# Nanobody design against the flagellar protein FliL from Nitrospirota

Target sequence: MKIFFKRTGGLAAISLSVTLDTDALPAEDSRRLQNLINAVSFFNQPDSLRSAKPGADLFHYEIKAEVEGRIKTIEIDESVVPDIFRPLLDHLIELARVKKK

Starting nanobody, numbered sequentially: EVQLVESGGGLVQAGGFLRLSCELRGSTVSDYFTAWFRQAPGKEREFVAGMNSKGKTREFVKGRFTISRDNAKSTVYLQMSSLKPEDTAIYFCARDDLLDGGPSAYDYDYWGRGTQVTVSS

Modelled complex:
């Protein structure tokens, strides 16, 4: 499974991103990512979850996943992140911060 | 060693005012993103307000909570006004060394122990 994650926006307009290949991760980390992707039913979600509210400094998320030839990109505005997405987003933020350091 | 020490919490009546302080011991405040979070019982920590190194602010409690700082004292403040019972929580100070200022608790590297704010009706 290949995952691309990007967060943009915020006060400083700093992007946070990571690209992951679960085949290159330890088995426990690979299993955790697979479980998080399955828990949100990633491939059955809308491609875009946009807020109607204006917010110049709001965060925006992009998640691209490729699993066995299936490719999907989901874009989400921070203000409308569904609760089921929070564990996945929090983990991707954690991983992206480790790589940025 | 960096320590974040919150103070100023307590019991206050609805409609009241409170100022929380966070002292950043062993660190400057002006080089980092500093934020206030709160956690009500049974809930996740939620972002309340933050300030970047340039003094720009983000405040999620619209019109009632204001973040400020005193660089000479290495201290960040949360001025709380028009307090409501739903503001009852433990308030935490946090520091983000990567300067993203994100809304997730996972965006922050250092945390204080928190100070309790209780708002009675």
């Amino acid at each position: 499974m290949k995952i691309f994650f990007k967060r943009t926006g915020g006060l400083a307009a700093i992007s946070l991103s990571v690209t992951l290949d679960t085949d290159a991760l330890p088995a426990e980390d690979s299993r955790r990512l697979q479980n998080l992707i399955n828990a949100v039913s990633f491939f059955n979600q809308p491609d875009s979850l946009r807020s109607a509210k204006p917010g110049a400094d709001l965060f925006h998320y992009e998640i691209k996943a490729e699993v066995e030839g299936r490719i999907k990109t989901i874009e989400i505005d921070e203000s409308v992140v569904p609760d089921i997405f929070r564990p996945l987003l929090d983990h991707l933020i954690e991983l992206a911060r480790v790589k940025k350091k | 060693e960096v320590q974040l020490v919150e103070s100023g919490g307590g019991l206050v009546q609805a409609g009241g005012f409170l100022r929380l302080s966070c002292e950043l011991r062993g660190s400057t405040v002006s080089d980092y993103f500093t934020a206030w979070f709160r956690q009500a019982p049974g809930k996740e920590r939620e972002f309340v307000a933050g300030m970047n190194s340039k003094g720009k602010t983000r405040e999620f409690v619209k019109g009632r909570f204001t973040i400020s700082r005193d660089n000479a004292k290495s201290t960040v403040y949360l001025q709380m006004s028009s307090l409501k019972p739903e503001d009852t929580a433990i308030y935490f100070c946090a520091r983000d060394d990567l300067l993203d200022g994100g809304p997730s608790a996972y965006d922050y590297d250092y945390w204080g122990r928190g100070t309790q704010v209780t708002v009675s009706s």

All structures and effects described here came from computer modelling of the complex, and none was measured.

## CDR3 and the target's basic residues

The first variant combined Phe33→Leu in CDR1 with Gly102→Arg and Tyr106→Asp in CDR3, and was predicted to be very harmful. In the baseline, Phe33 lay against the target's Leu11, and Gly102 grazed its Arg7 and Phe59. Tyr106 rested on the target's Asp90 and Glu94, with a backbone hydrogen bond to Arg97. The variant could not be placed reliably, possibly because both new charges faced like charges.

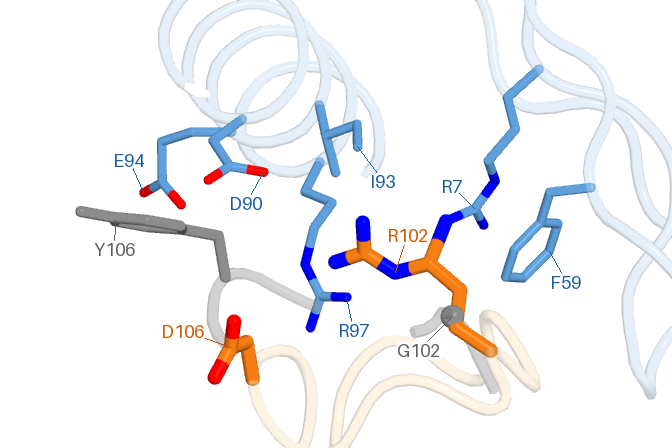
Gly102→Arg and Tyr106→Asp near the target's Arg7, Phe59, Asp90 and Glu94, with old side chains gray, new ones orange and target residues blue. Throughout, dashed lines are the polar contacts of just the one model drawn; only those that persist from model to model count as bonds in the text.

Asp109→Gln, alone in CDR3, was expected to hurt badly. The aspartate had formed salt bridges with the target's Arg97 and Lys101, and with glutamine the model found no convincing complex. Glutamine can hydrogen-bond but is neutral, suggesting that the negative charge mattered here.

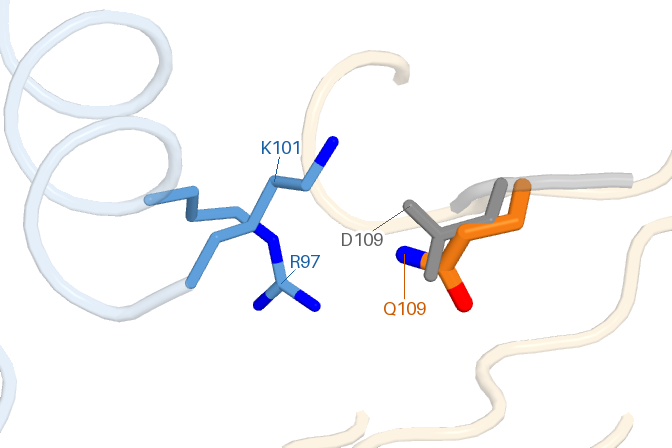
Asp109→Gln beside the target's Arg97 and Lys101.

A large penalty was predicted for Leu98→Asn, Asp100→Tyr and Gly101→Met, all in CDR3. Leu98 had nestled against the target's Arg97, Lys100 and Lys101, whose long stems offer a nonpolar surface. Asp100 had paired with the target's Arg7, Arg97 and Lys100, while Gly101 brushed Phe59. The variant's placement was uncertain, and the effects of added polarity and added bulk could not be separated.

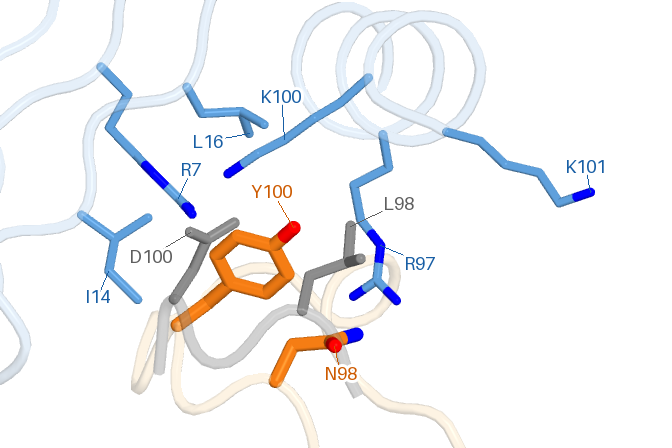
Asp100→Tyr and Leu98→Asn with the target's Arg7, Arg97, Lys100 and Lys101.

Thr57→Ile in CDR2, with Leu98→Tyr and Gly101→His in CDR3, was also expected to hurt greatly. Thr57 and Gly101 had only skimmed the target's Leu11 and Phe59, respectively. No dependable complex emerged. Tyrosine may have been too large for the leucine's place against the target's Arg97, or histidine may have restricted a loop that used glycine's flexibility.

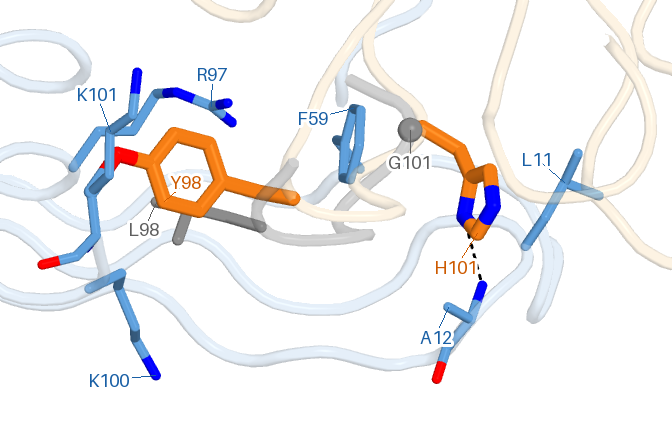
Leu98→Tyr and Gly101→His near the target's Leu11, Phe59, Arg97 and Lys100.

Arg58→His in CDR2, with Leu98→Ile and Asp107→Arg in CDR3, was predicted to do severe harm. Arg58 had leaned on the target's Leu11 and Phe59. Asp107 had made a salt bridge to its Arg7 and a backbone hydrogen bond to Arg97. Reversing that charge near arginines could explain the lack of a credible complex, although the shorter histidine and the reshaped side chain at 98 could have contributed.

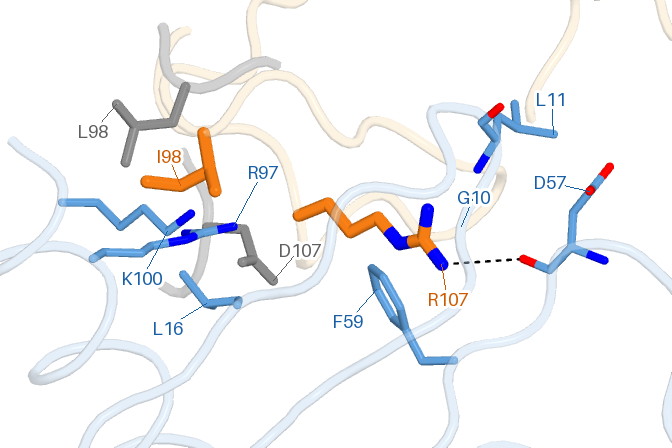
Asp107→Arg and Leu98→Ile with the target's Leu11, Phe59, Arg97 and Lys100.

The CDR3 changes Gly102→Leu, Asp107→Phe and Tyr108→Trp were together expected to be very harmful. Gly102 and Tyr108 had made only glancing contact, the latter with the target's Arg97. Phenylalanine could not reproduce Asp107's salt bridge to the target's Arg7, and every change added bulk. Either might explain why the variant had no trustworthy placement.

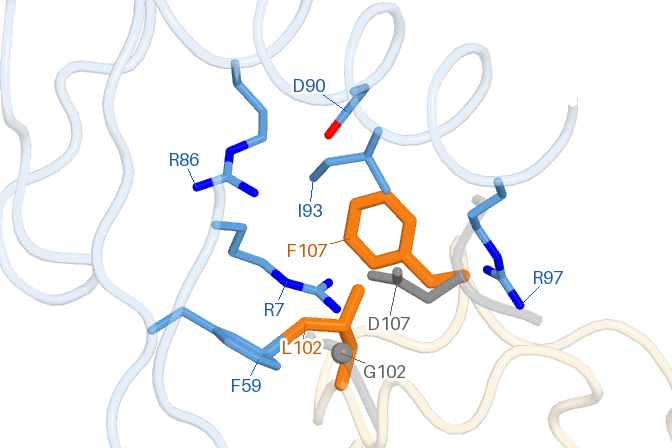
Asp107→Phe and Gly102→Leu near the target's Arg7, Phe59, Asp90 and Arg97.

## The CDR2 edge and the middle of CDR3

Lys56→Tyr in CDR2 was predicted to hurt, though less severely than the preceding variants. The lysine had lain along Leu11 in a target loop, and the tyrosine variant gave no reliable complex. This edge may suit a flexible, positive side chain better than a rigid ring.

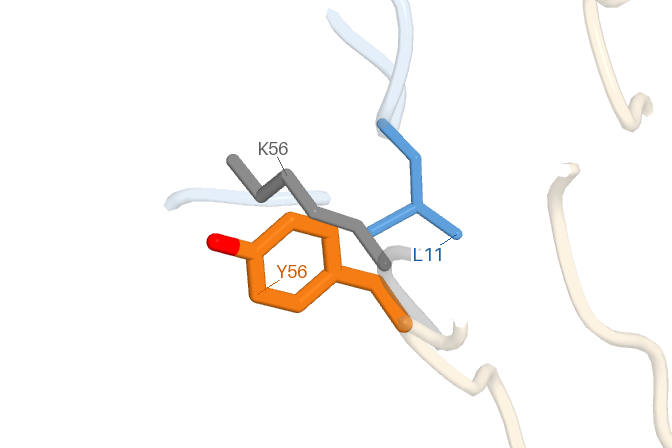
Lys56→Tyr beside the target's Leu11.

Asp100→Thr in CDR3 was predicted to be very helpful, and this variant became the baseline. The aspartate's salt bridges to the target's Arg7, Arg97 and Lys100 gave way to a threonine hydrogen bond with Arg7. The binder's Phe33 also lost its packing against the target's Leu11. These contacts do not readily explain the gain. A small neutral residue may have sat more comfortably in an already acidic loop.

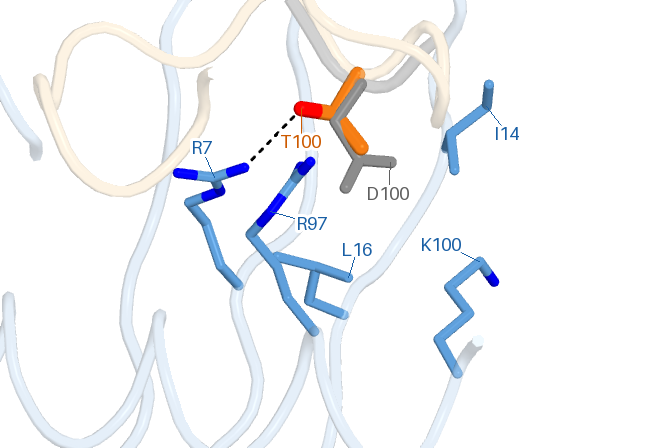
Asp100→Thr with the target's Arg7, Ile14, Leu16, Arg97 and Lys100.

On the new baseline, Leu98→Asp, Pro103→Val and Tyr106→Arg in CDR3 were expected to hurt substantially. Pro103 had rested on the target's Phe59 and Glu78, while Leu98 and Tyr106 lay against its helix. The new charges looked complementary to the target's Arg97 and Asp90, yet the model could not settle on a complex. Packing at 98 and 106 may have mattered more than charge matching.

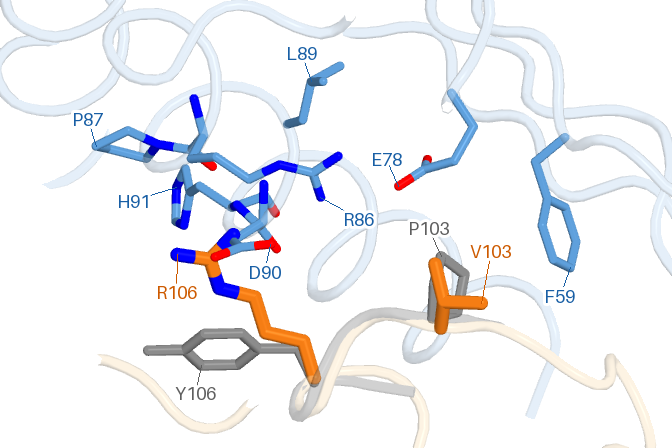
Tyr106→Arg and Pro103→Val, with the variant laid onto the earlier design's pose, near the target's Phe59, Glu78, Arg86 and Asp90.

Lys56→Arg in CDR2, with Pro103→Ile and Tyr106→Phe in CDR3, was expected to help, and all were carried into the baseline. Lys56 had by then only grazed the target's Leu11, whereas arginine formed a salt bridge with its Asp57. Ile103 kept the packing on the target's Phe59 and Glu78. Phe106 preserved the contacts with Asp90, Glu94 and Arg97, so these did not need the tyrosine hydroxyl.

Elsewhere, the binder's Phe33 returned to the target's Leu11, and its Arg58 left Phe59 and gained a salt bridge to Glu78. Better charge pairing by CDR2 was a plausible cause, but no change was tested alone.

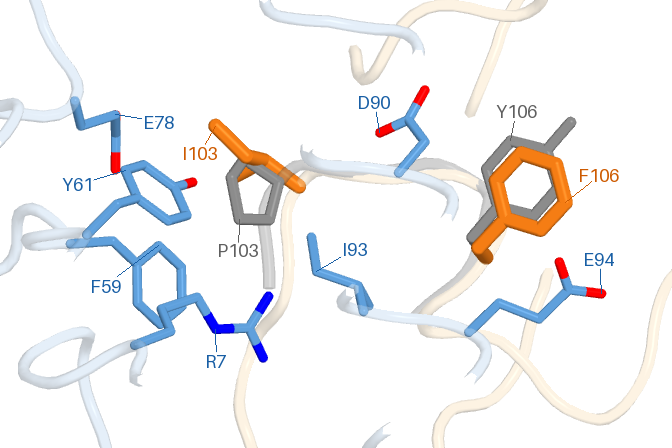
Tyr106→Phe and Pro103→Ile with the target's Phe59, Glu78, Asp90 and Glu94.

## CDR3 beside the target's Arg97 and Phe59

For Asp96→Pro, at the start of CDR3, the prediction was a large loss. The aspartate had formed a salt bridge with the target's Arg97, and the variant could not be positioned with confidence. Proline removes the charge and constrains the backbone, and either could have disturbed the loop's fit.

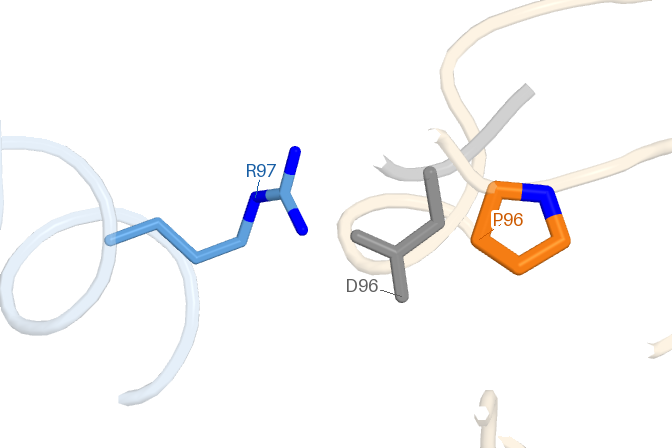
Asp96→Pro beside the target's Arg97.

Thr57→Phe in CDR2, with Ile103→Lys and Tyr108→Asp in CDR3, was predicted to be highly harmful. Thr57 and Tyr108 had been marginal contacts of the target's Leu11 and Arg97, while Ile103 covered its Phe59 and Glu78. No convincing complex remained. Lysine may have been a poor partner for the aromatic ring, though the other changes could have altered the loops' shapes.

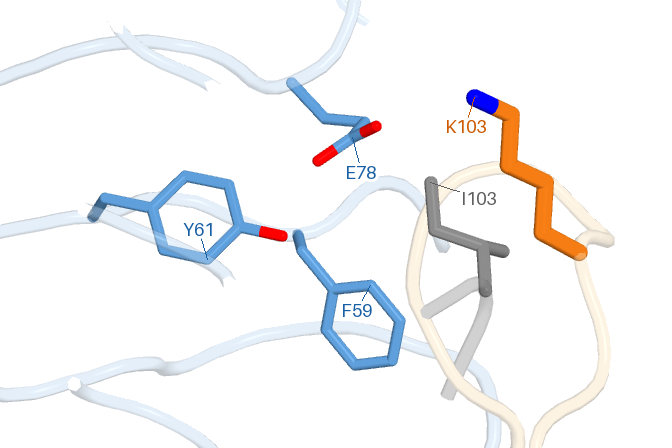
Ile103→Lys near the target's Phe59, Tyr61 and Glu78.

On its own, Leu98→Ser in CDR3 was expected to hurt a great deal. Leucine had packed against the target's Arg97 and Lys100, but serine only brushed Ile14 and Arg97. The binder's Thr100 also lost its hydrogen bond to the target's Arg7. Leucine's nonpolar bulk therefore seemed both to cover the helix and to steady the neighbouring part of CDR3.

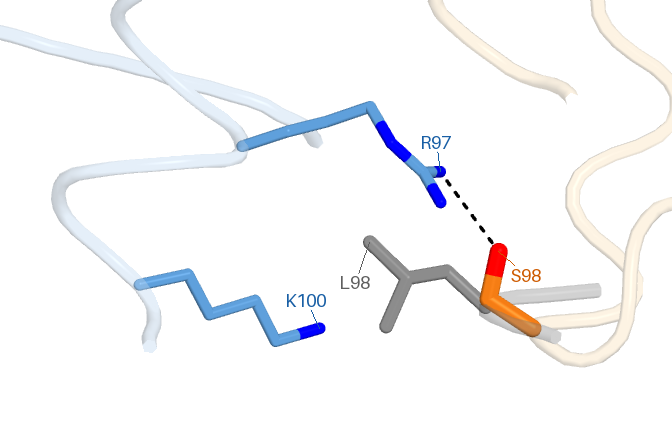
Leu98→Ser beside the target's Arg97 and Lys100.

## Contacts across the binding loops

Heavy harm was predicted for Arg58→Ile in CDR2 with Ile103→Lys and Phe106→Val in CDR3. Position 58 lost its salt bridge to the target's Glu78 and made only light contact with Leu11 and Asp57. Lys103 gave up the packing on Phe59 and Glu78 for a hydrogen bond to the target's Asp57 backbone. Val106 kept the earlier helix contacts and added the target's Ile93, making the losses at 58 and 103 the likelier causes.

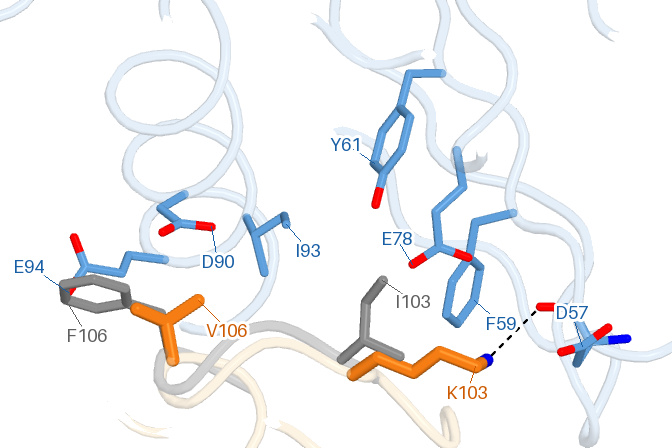
Phe106→Val and Ile103→Lys with the target's Asp57, Phe59, Glu78, Asp90, Ile93 and Glu94.

Asn52→Asp in CDR2, with Asp97→Lys and Leu98→Ala in CDR3, was expected to be very damaging. Asn52 had sat at the fringe of the target's Leu11, and the binder's Asp97 at the fringe of the target's Arg97. The complex became uncertain. Alanine probably left the helix uncovered, as serine had, and the lysine may have been repelled by the nearby arginine.

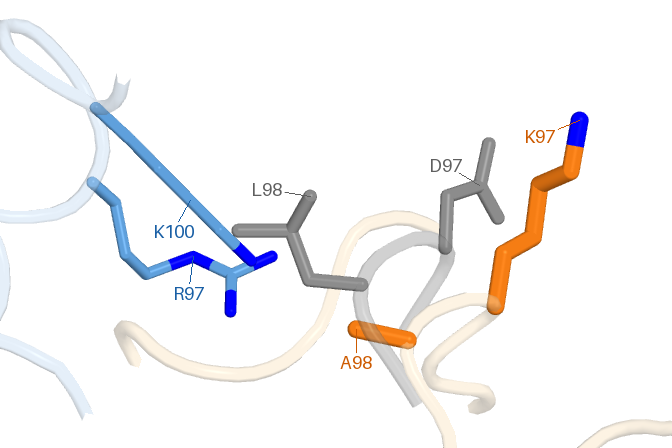
Leu98→Ala and Asp97→Lys near the target's Arg97 and Lys100.

The CDR3 changes Asp96→Glu, Leu98→Ile and Ile103→Val were predicted to hurt severely. Each kept its chemical class but altered length or branching, and no reliable complex was found. The salt bridge from 96 to the target's Arg97, or the packing at 98 and 103, may have depended on exact geometry.

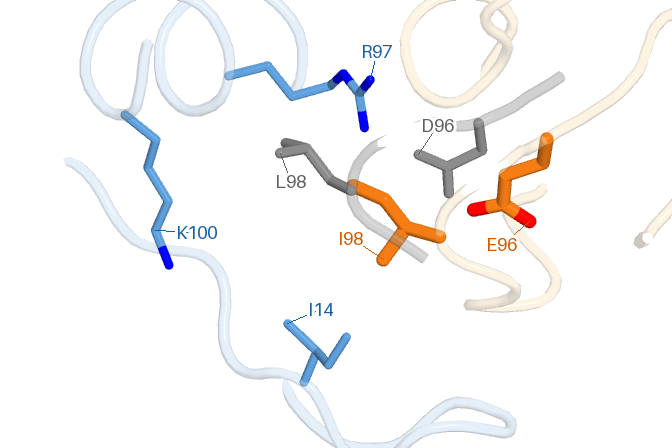
Leu98→Ile and Asp96→Glu with the target's Ile14, Arg97 and Lys100.

Phe33→Asp in CDR1, with Ser104→Ile and Phe106→Asn in CDR3, was expected to do great harm. Phe33 had covered the target's Leu11, Ser104 had hydrogen-bonded to its Asp90, and Phe106 had lain on Asp90 and Glu94. The variant had no credible placement. Exchanging nonpolar rings for polar groups and removing the serine hydroxyl were both possible causes.

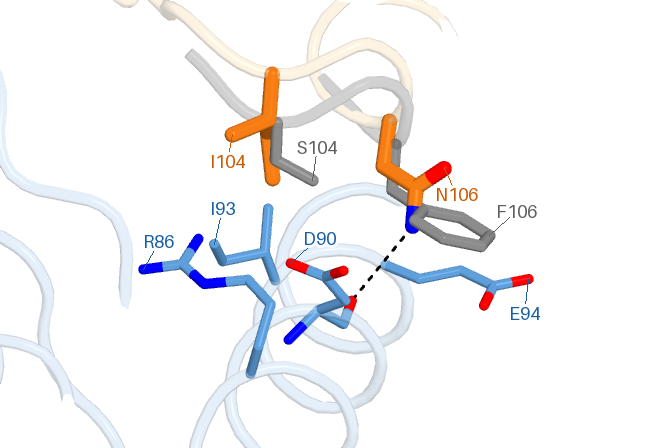
Phe106→Asn and Ser104→Ile near the target's Arg86, Asp90, Ile93 and Glu94.

## What FliL wants from a binder

The best design carried Lys56→Arg, Asp100→Thr, Pro103→Ile and Tyr106→Phe. It was predicted to be far better than the start, with moderate confidence in its modelled interface.

Final nanobody: EVQLVESGGGLVQAGGFLRLSCELRGSTVSDYFTAWFRQAPGKEREFVAGMNSKGRTREFVKGRFTISRDNAKSTVYLQMSSLKPEDTAIYFCARDDLLTGGISAFDYDYWGRGTQVTVSS

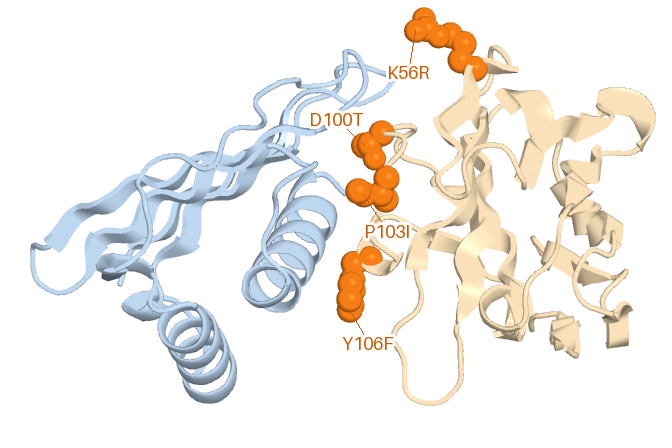
The whole final complex, with the target pale blue, the binder pale orange and side chains that differ from the start as orange spheres.

The predictions favored an acidic CDR3 around the target's Arg97, with aspartates at binder positions 96, 107 and 109, and Asp107 also reaching Arg7. Leucine at 98 packed against the target's Arg97 and Lys100. Position 100 did better with small, neutral threonine than with another aspartate. Single changes supported the choices at 96, 98, 100 and 109.

Evidence elsewhere came mostly from combined changes. It favored an aromatic ring at 106 against the target's Asp90 and Glu94, serine at 104 for hydrogen bonding to Asp90, and isoleucine at 103 on Phe59. Phenylalanine at 33 covered the target's Leu11, while arginines at 56 and 58 paired with its Asp57 and Glu78.

The predictions argued against removing the charge at 96, 107 or 109, shrinking Leu98, or placing tyrosine at 56. More tentatively, they disfavored charged residues at 33, 98, 103 and 106, and bulky replacements for the glycines at 101 and 102.